Biochemist: The target is NapF, a ferredoxin-type protein from Pseudorhizobium, or possibly one domain of it. The binder is a 91-residue minibinder.

Target sequence: MPMGILSRRDFLRARTQSAPRVLPPGFVGPRPDACSNCRLCIDHCPTSILIADEQGGPAVDFSRGECTLCGECRAACPHSEDLFDAAFAFPHHAQIEAGCLTHRGVDCQACRDHCPTTAIRFRPRIGGPFQPEIDVDACNGCGACIAVCPVGAVSVTARQELVDA

Starting binder: GSEEAELLLRFLRRPSKEGNIQGVMNLFHRFVRDVKKGKIKDSEDYEEFMRLFKEYIKKHPEEVKEYLEKYGRYESDIKRILLKLLEEVLQ

Predicted starting complex, target first:
Amino acid sequence: MPMGILSRRDFLRARTQSAPRVLPPGFVGPRPDACSNCRLCIDHCPTSILIADEQGGPAVDFSRGECTLCGECRAACPHSEDLFDAAFAFPHHAQIEAGCLTHRGVDCQACRDHCPTTAIRFRPRIGGPFQPEIDVDACNGCGACIAVCPVGAVSVTARQELVDA
Amino acid sequence: GSEEAELLLRFLRRPSKEGNIQGVMNLFHRFVRDVKKGKIKDSEDYEEFMRLFKEYIKKHPEEVKEYLEKYGRYESDIKRILLKLLEEVLQ
């Protein structure tokens, strides 16, 4: 069965299914009984970072830009009371990956310079440029640091719950 | 102006910006970044953004002060500009 069933499309689909989906702030998910896939949230995003997801509803693509936390997606949604929680906040924070230029000895502070909550500190170290550290409690998850990173070394990761791991 | 400037100005013109200090400040950070990178080339777009932003600060000075207290932990060009704008508006 491997030749007839495992197509190139099936292989690519499996890889895309492993990628984390980022939702608009406060969006609880595209429940089929509430989300009509009307695209109003996508069309009203002023930074055009919302895209249609294959599983229905919107997703955030921070490679297109940052979220301004403006609330236009929630305001445009005809079912916002069912699909957005009251907090209108992201359940994630920024994370610096190993590909960061400062980990390779190159000076860079782009992510700090564009962080609107000053959540990114640069820590001194011996023999190299200062390295970024994220204050997760100050980060609002807007993704501004992602779009400005010259090497794509910034991602988002879910906030850890108060389960002592 | 440009598409970049129009997106920024469109948000500041909407009533939904009221009560959304985080959205306004995220937008201001983006504006400052775009100016520094030469992406805001039309002086009319720069002046209109600054006029609308100053109007917002004038209407909401306490929200801007609270934002700076909560998120202004480090020195930055943004913090310096905001403090100067607050002084201008509150004089």

Where on NapF does it sit?

Structural biologist: Mostly on loops, around target P46, E66 to G71 and C115 to T118, with charged residues such as E72, R121 and D135 alongside. The structures are computed, and every effect I describe rests on how a prediction rates the interface, with nothing measured. Each round is compared with the parent, the best design so far.

Biochemist: What does R30Y do, in the binder's second helix?

Structural biologist: Predicted affinity decreases. Binder R30 forms a salt bridge with target E66, and with tyrosine there the complex cannot be placed reliably. A neutral ring probably cannot replace that charge pairing. The starting design remains the parent.

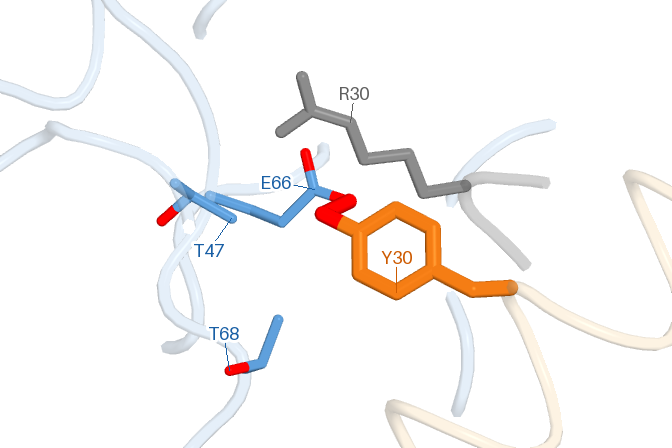
R30Y near target T47, E66 and T68, with the old side chain gray, the new one orange and target residues blue. Dashes in these pictures mark polar contacts in a single prediction; some don't hold up in repeat predictions, and the text doesn't count them.

Biochemist: And N20L, in a binder loop?

Structural biologist: Predicted binding is essentially unchanged, so the parent stays. N20 hydrogen-bonds to the backbone of target L69 and C70, while leucine finds no consistent partner. Those bonds seem dispensable here.

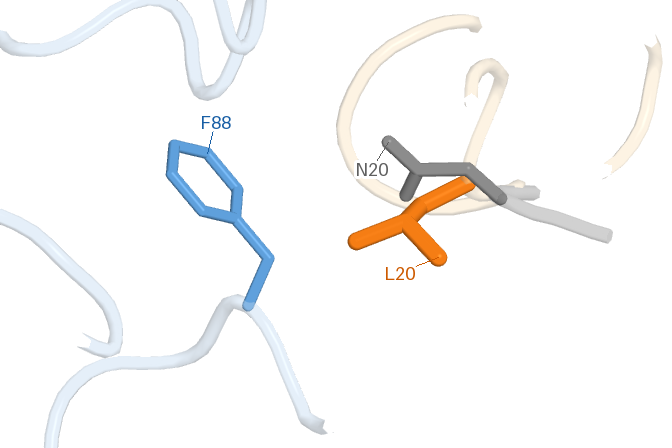
N20L near target F88, with the old binder overlaid on the new pose.

Biochemist: What about R30A with Y74I?

Structural biologist: The pair underperforms in silico and is dropped. In the parent, R30 pairs with target E66, and loop residue Y74 rests against and hydrogen-bonds to target R121. Neither new side chain can make those polar interactions, and the pose becomes uncertain. I cannot divide the blame between them.

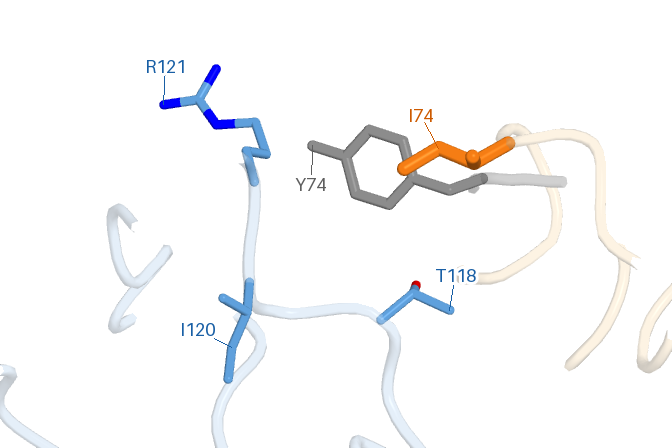
Y74I beside target T118, I120 and R121.

Biochemist: K37E reverses a charge on the second helix. Does that register?

Structural biologist: There is no appreciable predicted change, and it is not kept. Lysine and glutamate both just graze target H114, which suggests charge matters little at this edge.

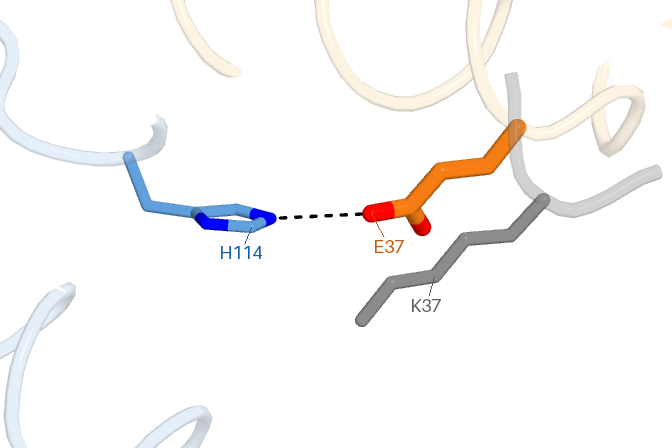
K37E beside target H114.

Biochemist: How do F11V and E18R fare, both in the first helix?

Structural biologist: Together they give a predicted gain and become the parent. V11 lies against target C70, as phenylalanine does, and neither glutamate nor arginine at 18 holds a steady contact.

The differences appear elsewhere. Binder R10 gains a salt bridge with target E72, binder L27 meets target T68, and binder H29 meets target H114. Binder R14 stops packing on E72, and N20 loses its bond to the L69 backbone. The binder may be settling differently, but neither substitution can be credited alone.

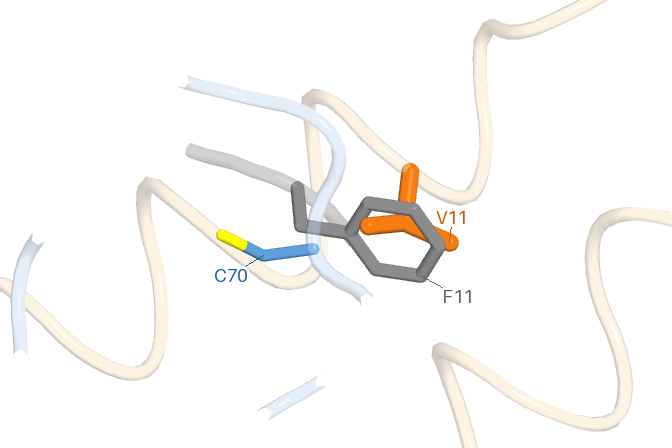
F11V beside target C70, with the old binder overlaid on the new pose.

Biochemist: What happens with R33M and Y74F?

Structural biologist: Predicted binding is weaker, so we keep the parent. Binder R33, on the second helix, makes a salt bridge with target E66 and leans on H114. Y74 contacts target T118 and R121, hydrogen-bonding to the latter. The variant keeps similar bulk but lacks the charge and the hydroxyl, and no dependable pose emerges. Either loss could matter.

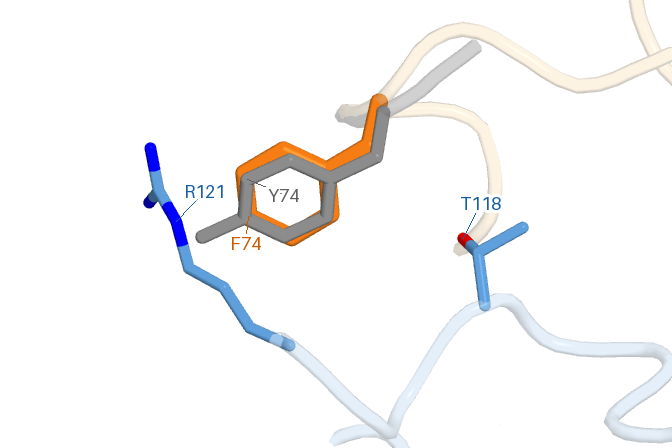
Y74F beside target T118 and R121.

Biochemist: And L7F with R30G?

Structural biologist: A large predicted loss, with no trustworthy placement, and both are discarded. Binder L7, in the first helix, nestles against target P46, C70 and E72, where a rigid ring might fit poorly. Glycine removes the R30 salt bridge to E66 and may loosen the helix, so the result need not reflect F7 at all.

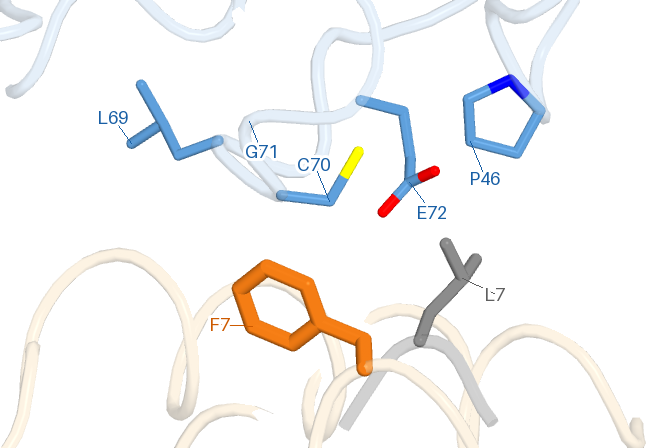
L7F near target P46, C70 and E72, with the variant overlaid on the earlier design's pose.

Biochemist: What does P15A do in the first helix?

Structural biologist: Predicted affinity increases sharply, making this the new parent. Proline has no stable target contact, and alanine only brushes target C70. But binder R18 now hydrogen-bonds to the C70 backbone and forms a salt bridge with target E72, while R10 loses its own. N20 regains its bond to the L69 backbone.

Proline lacks the amide hydrogen that a helix normally uses, so I infer that a small, helix-friendly residue lets this segment present R18 better.

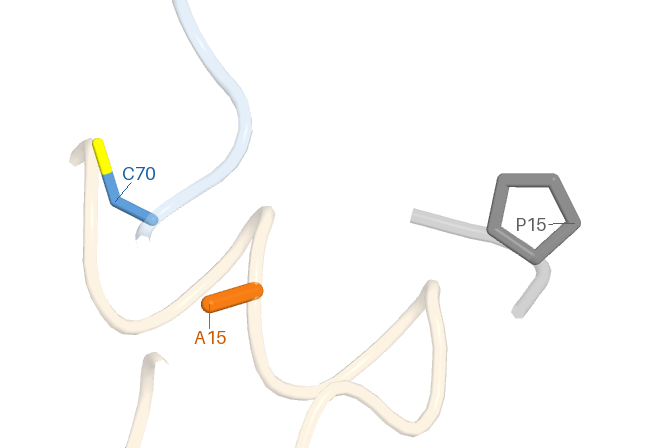
P15A beside target C70, with the old binder overlaid on the new pose.

Biochemist: What about A15R together with K70T?

Structural biologist: That is predicted to weaken binding greatly, and the parent stands. Binder A15 sits close to target C70, while binder K70, in the fourth helix, skims target D137 and A138. The variant has no reliable pose. Arginine may crowd the target loop, although losing a positive charge near D137 could also contribute.

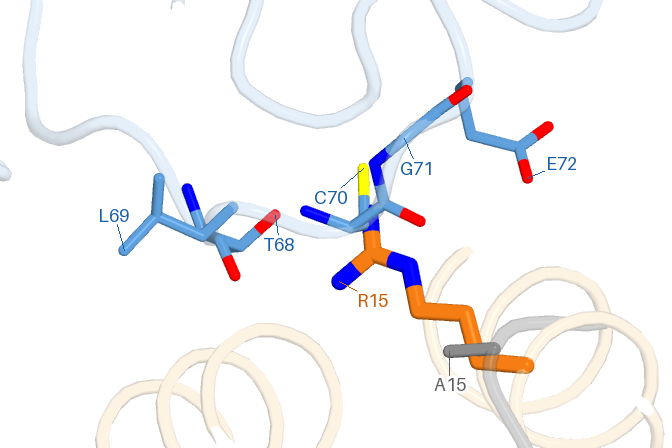
A15R near target T68 to E72, with the variant overlaid on the earlier design's pose.

Biochemist: And L52I, in the third helix?

Structural biologist: It performs about the same in silico and is left out. Neither side chain engages the target consistently, and one hydrophobic residue replaces another of equal size.

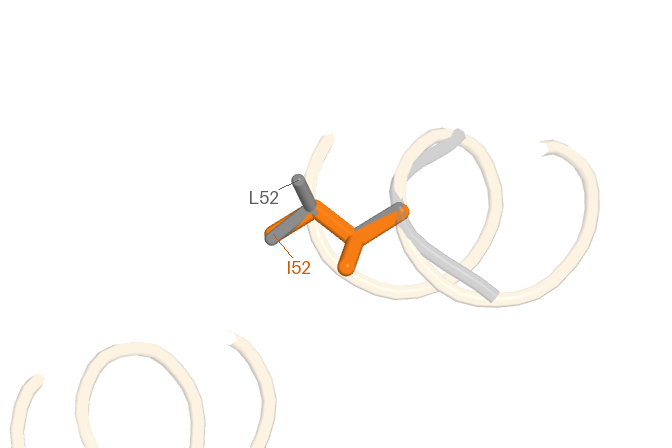
L52I, with no target residue close enough to be drawn.

Biochemist: How do R18K and R30H turn out?

Structural biologist: Predicted binding is much weaker, so both arginines stay. R18 holds target E72 and the C70 backbone, whereas lysine merely grazes target A75. H30 touches target T47 and E66 and hydrogen-bonds to E66, but the salt bridge is gone. Binder N20 and R73 also lose bonds to the backbone of target C70 and T118, respectively, and binder Q22 leaves target L69.

Arginine's reach and broad, charged hydrogen-bonding group may matter at both positions, though this pair cannot separate them.

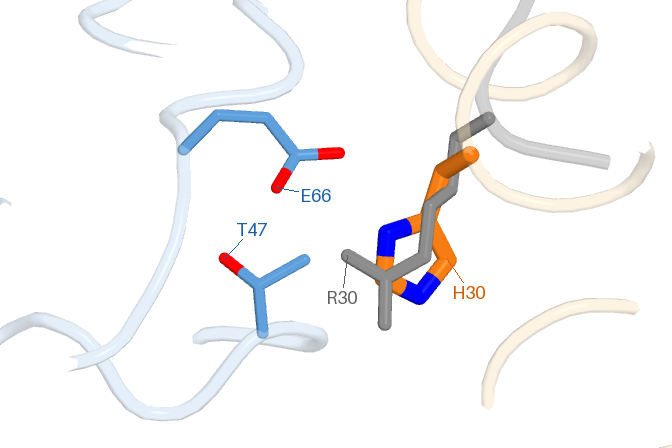
R30H beside target T47 and E66.

Biochemist: What about N20Y and G72W, both in binder loops?

Structural biologist: Predicted affinity falls steeply, and neither is adopted. N20 bonds to the backbone of target L69 and C70, and binder G72 lightly touches target T117 and T118. With both rings present, the pose is unresolved. Since N20L is tolerated earlier, I suspect bulk or lost glycine flexibility more than the missing hydrogen bonds.

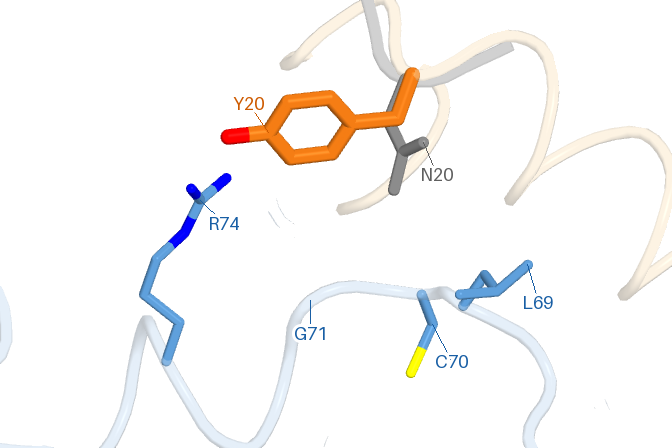
N20Y near target L69, C70, G71 and R74, with the variant overlaid on the earlier design's pose.

Biochemist: Does K41R change anything?

Structural biologist: Predicted binding holds level, and the parent is retained. This loop position keeps its positive charge and has no lasting target contact either way.

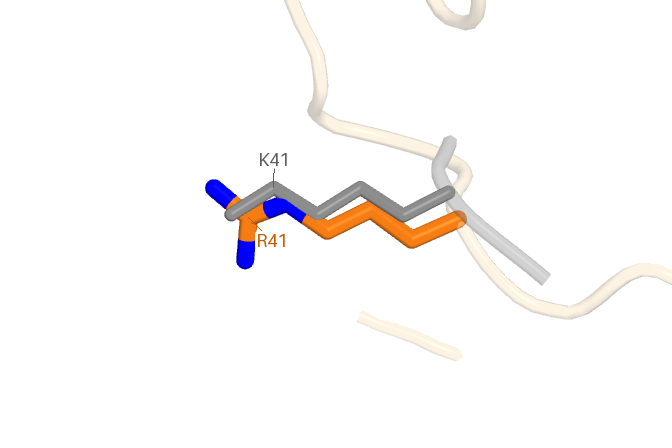
K41R, with no target residue near enough to appear.

Biochemist: And L7M combined with N20L?

Structural biologist: This pair outperforms the parent in silico and replaces it. M7 packs against target P46, as leucine does. L20 gives up the bonds to the L69 and C70 backbone and instead lies against target F88, a suitable hydrophobic partner. Binder A15 now packs on target C70 and R18 on E72, while V11 loses contact with E72 and R73 loses its backbone bond to target T118.

N20L alone is neutral in the starting design, so the benefit could come from methionine, from the pairing, or from leucine in its altered surroundings.

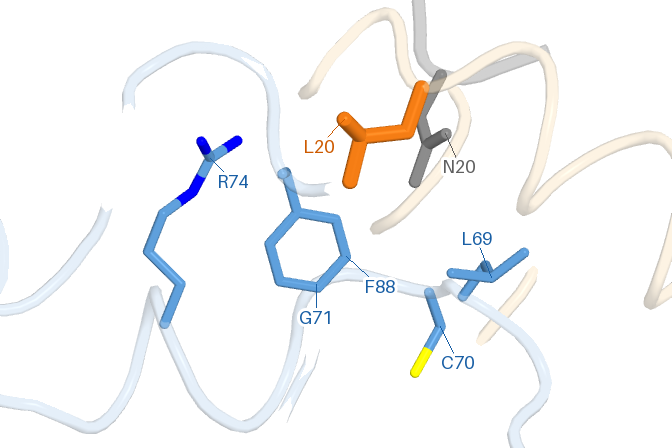
N20L near target L69, C70, G71, R74 and F88.

Biochemist: What comes of R30N with Y74W?

Structural biologist: It underperforms badly in silico and is set aside. In the parent, R30 pairs with target E66, while Y74 lies on target T118 and R121 and hydrogen-bonds to D135. Asparagine is short and neutral, tryptophan is larger than tyrosine and lacks its hydroxyl, and the complex has no convincing pose. Either change could be responsible.

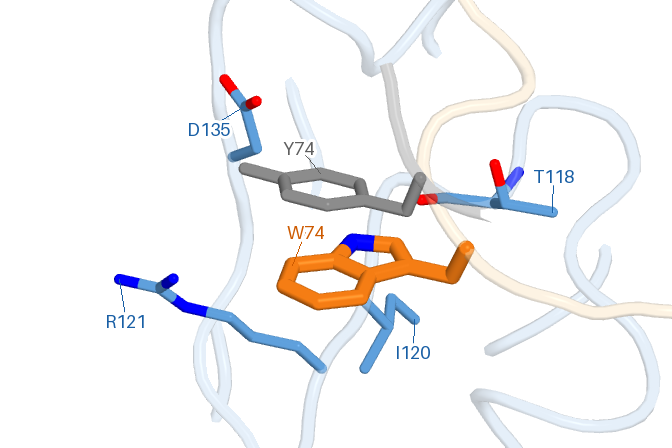
Y74W near target T118, I120, R121 and D135.

Biochemist: Which design is best overall?

Structural biologist: The one carrying L7M, F11V, P15A, E18R and N20L. Its interface is modelled with confidence, and predicted binding is far stronger than at the start.

Final binder: GSEEAEMLLRVLRRASKRGLIQGVMNLFHRFVRDVKKGKIKDSEDYEEFMRLFKEYIKKHPEEVKEYLEKYGRYESDIKRILLKLLEEVLQ

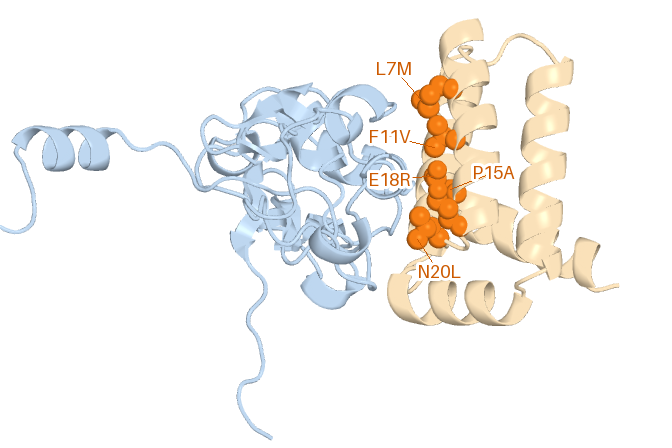
The final complex, with the target pale blue, the binder pale orange and the side chains that differ from the start as orange spheres.

Biochemist: So what does this target want from a binder?

Structural biologist: The predictions favor arginines facing its acidic residues: binder R30 and R33 at E66, R14 and R18 at E72, and R73 at D135. R30 has the most support, since every variant replacing it loses predicted affinity, though only R30Y tests it alone.

Around target P46 and C70, they favor nonaromatic hydrophobic residues, M7 and V11, with a small alanine at 15 and L20 against target F88. Binder Q22, G23, N26, L27 and H29 cover the central target loops through packing and hydrogen bonds, and Y71 rests on target T117 and A138, although none of these is varied. Tyrosine at 74 offers a ring for target T118 and R121 and a hydroxyl for D135, but its replacements always come with the loss of an arginine.

The predictions argue against proline at 15 and against removing the charge at 30. Less certainly, since the evidence comes from pairs, they disfavor arginine at 15, lysine at 18, methionine at 33 and aromatic rings at 7, 20 or 72. The changes tried at 37, 41 and 52 make little predicted difference.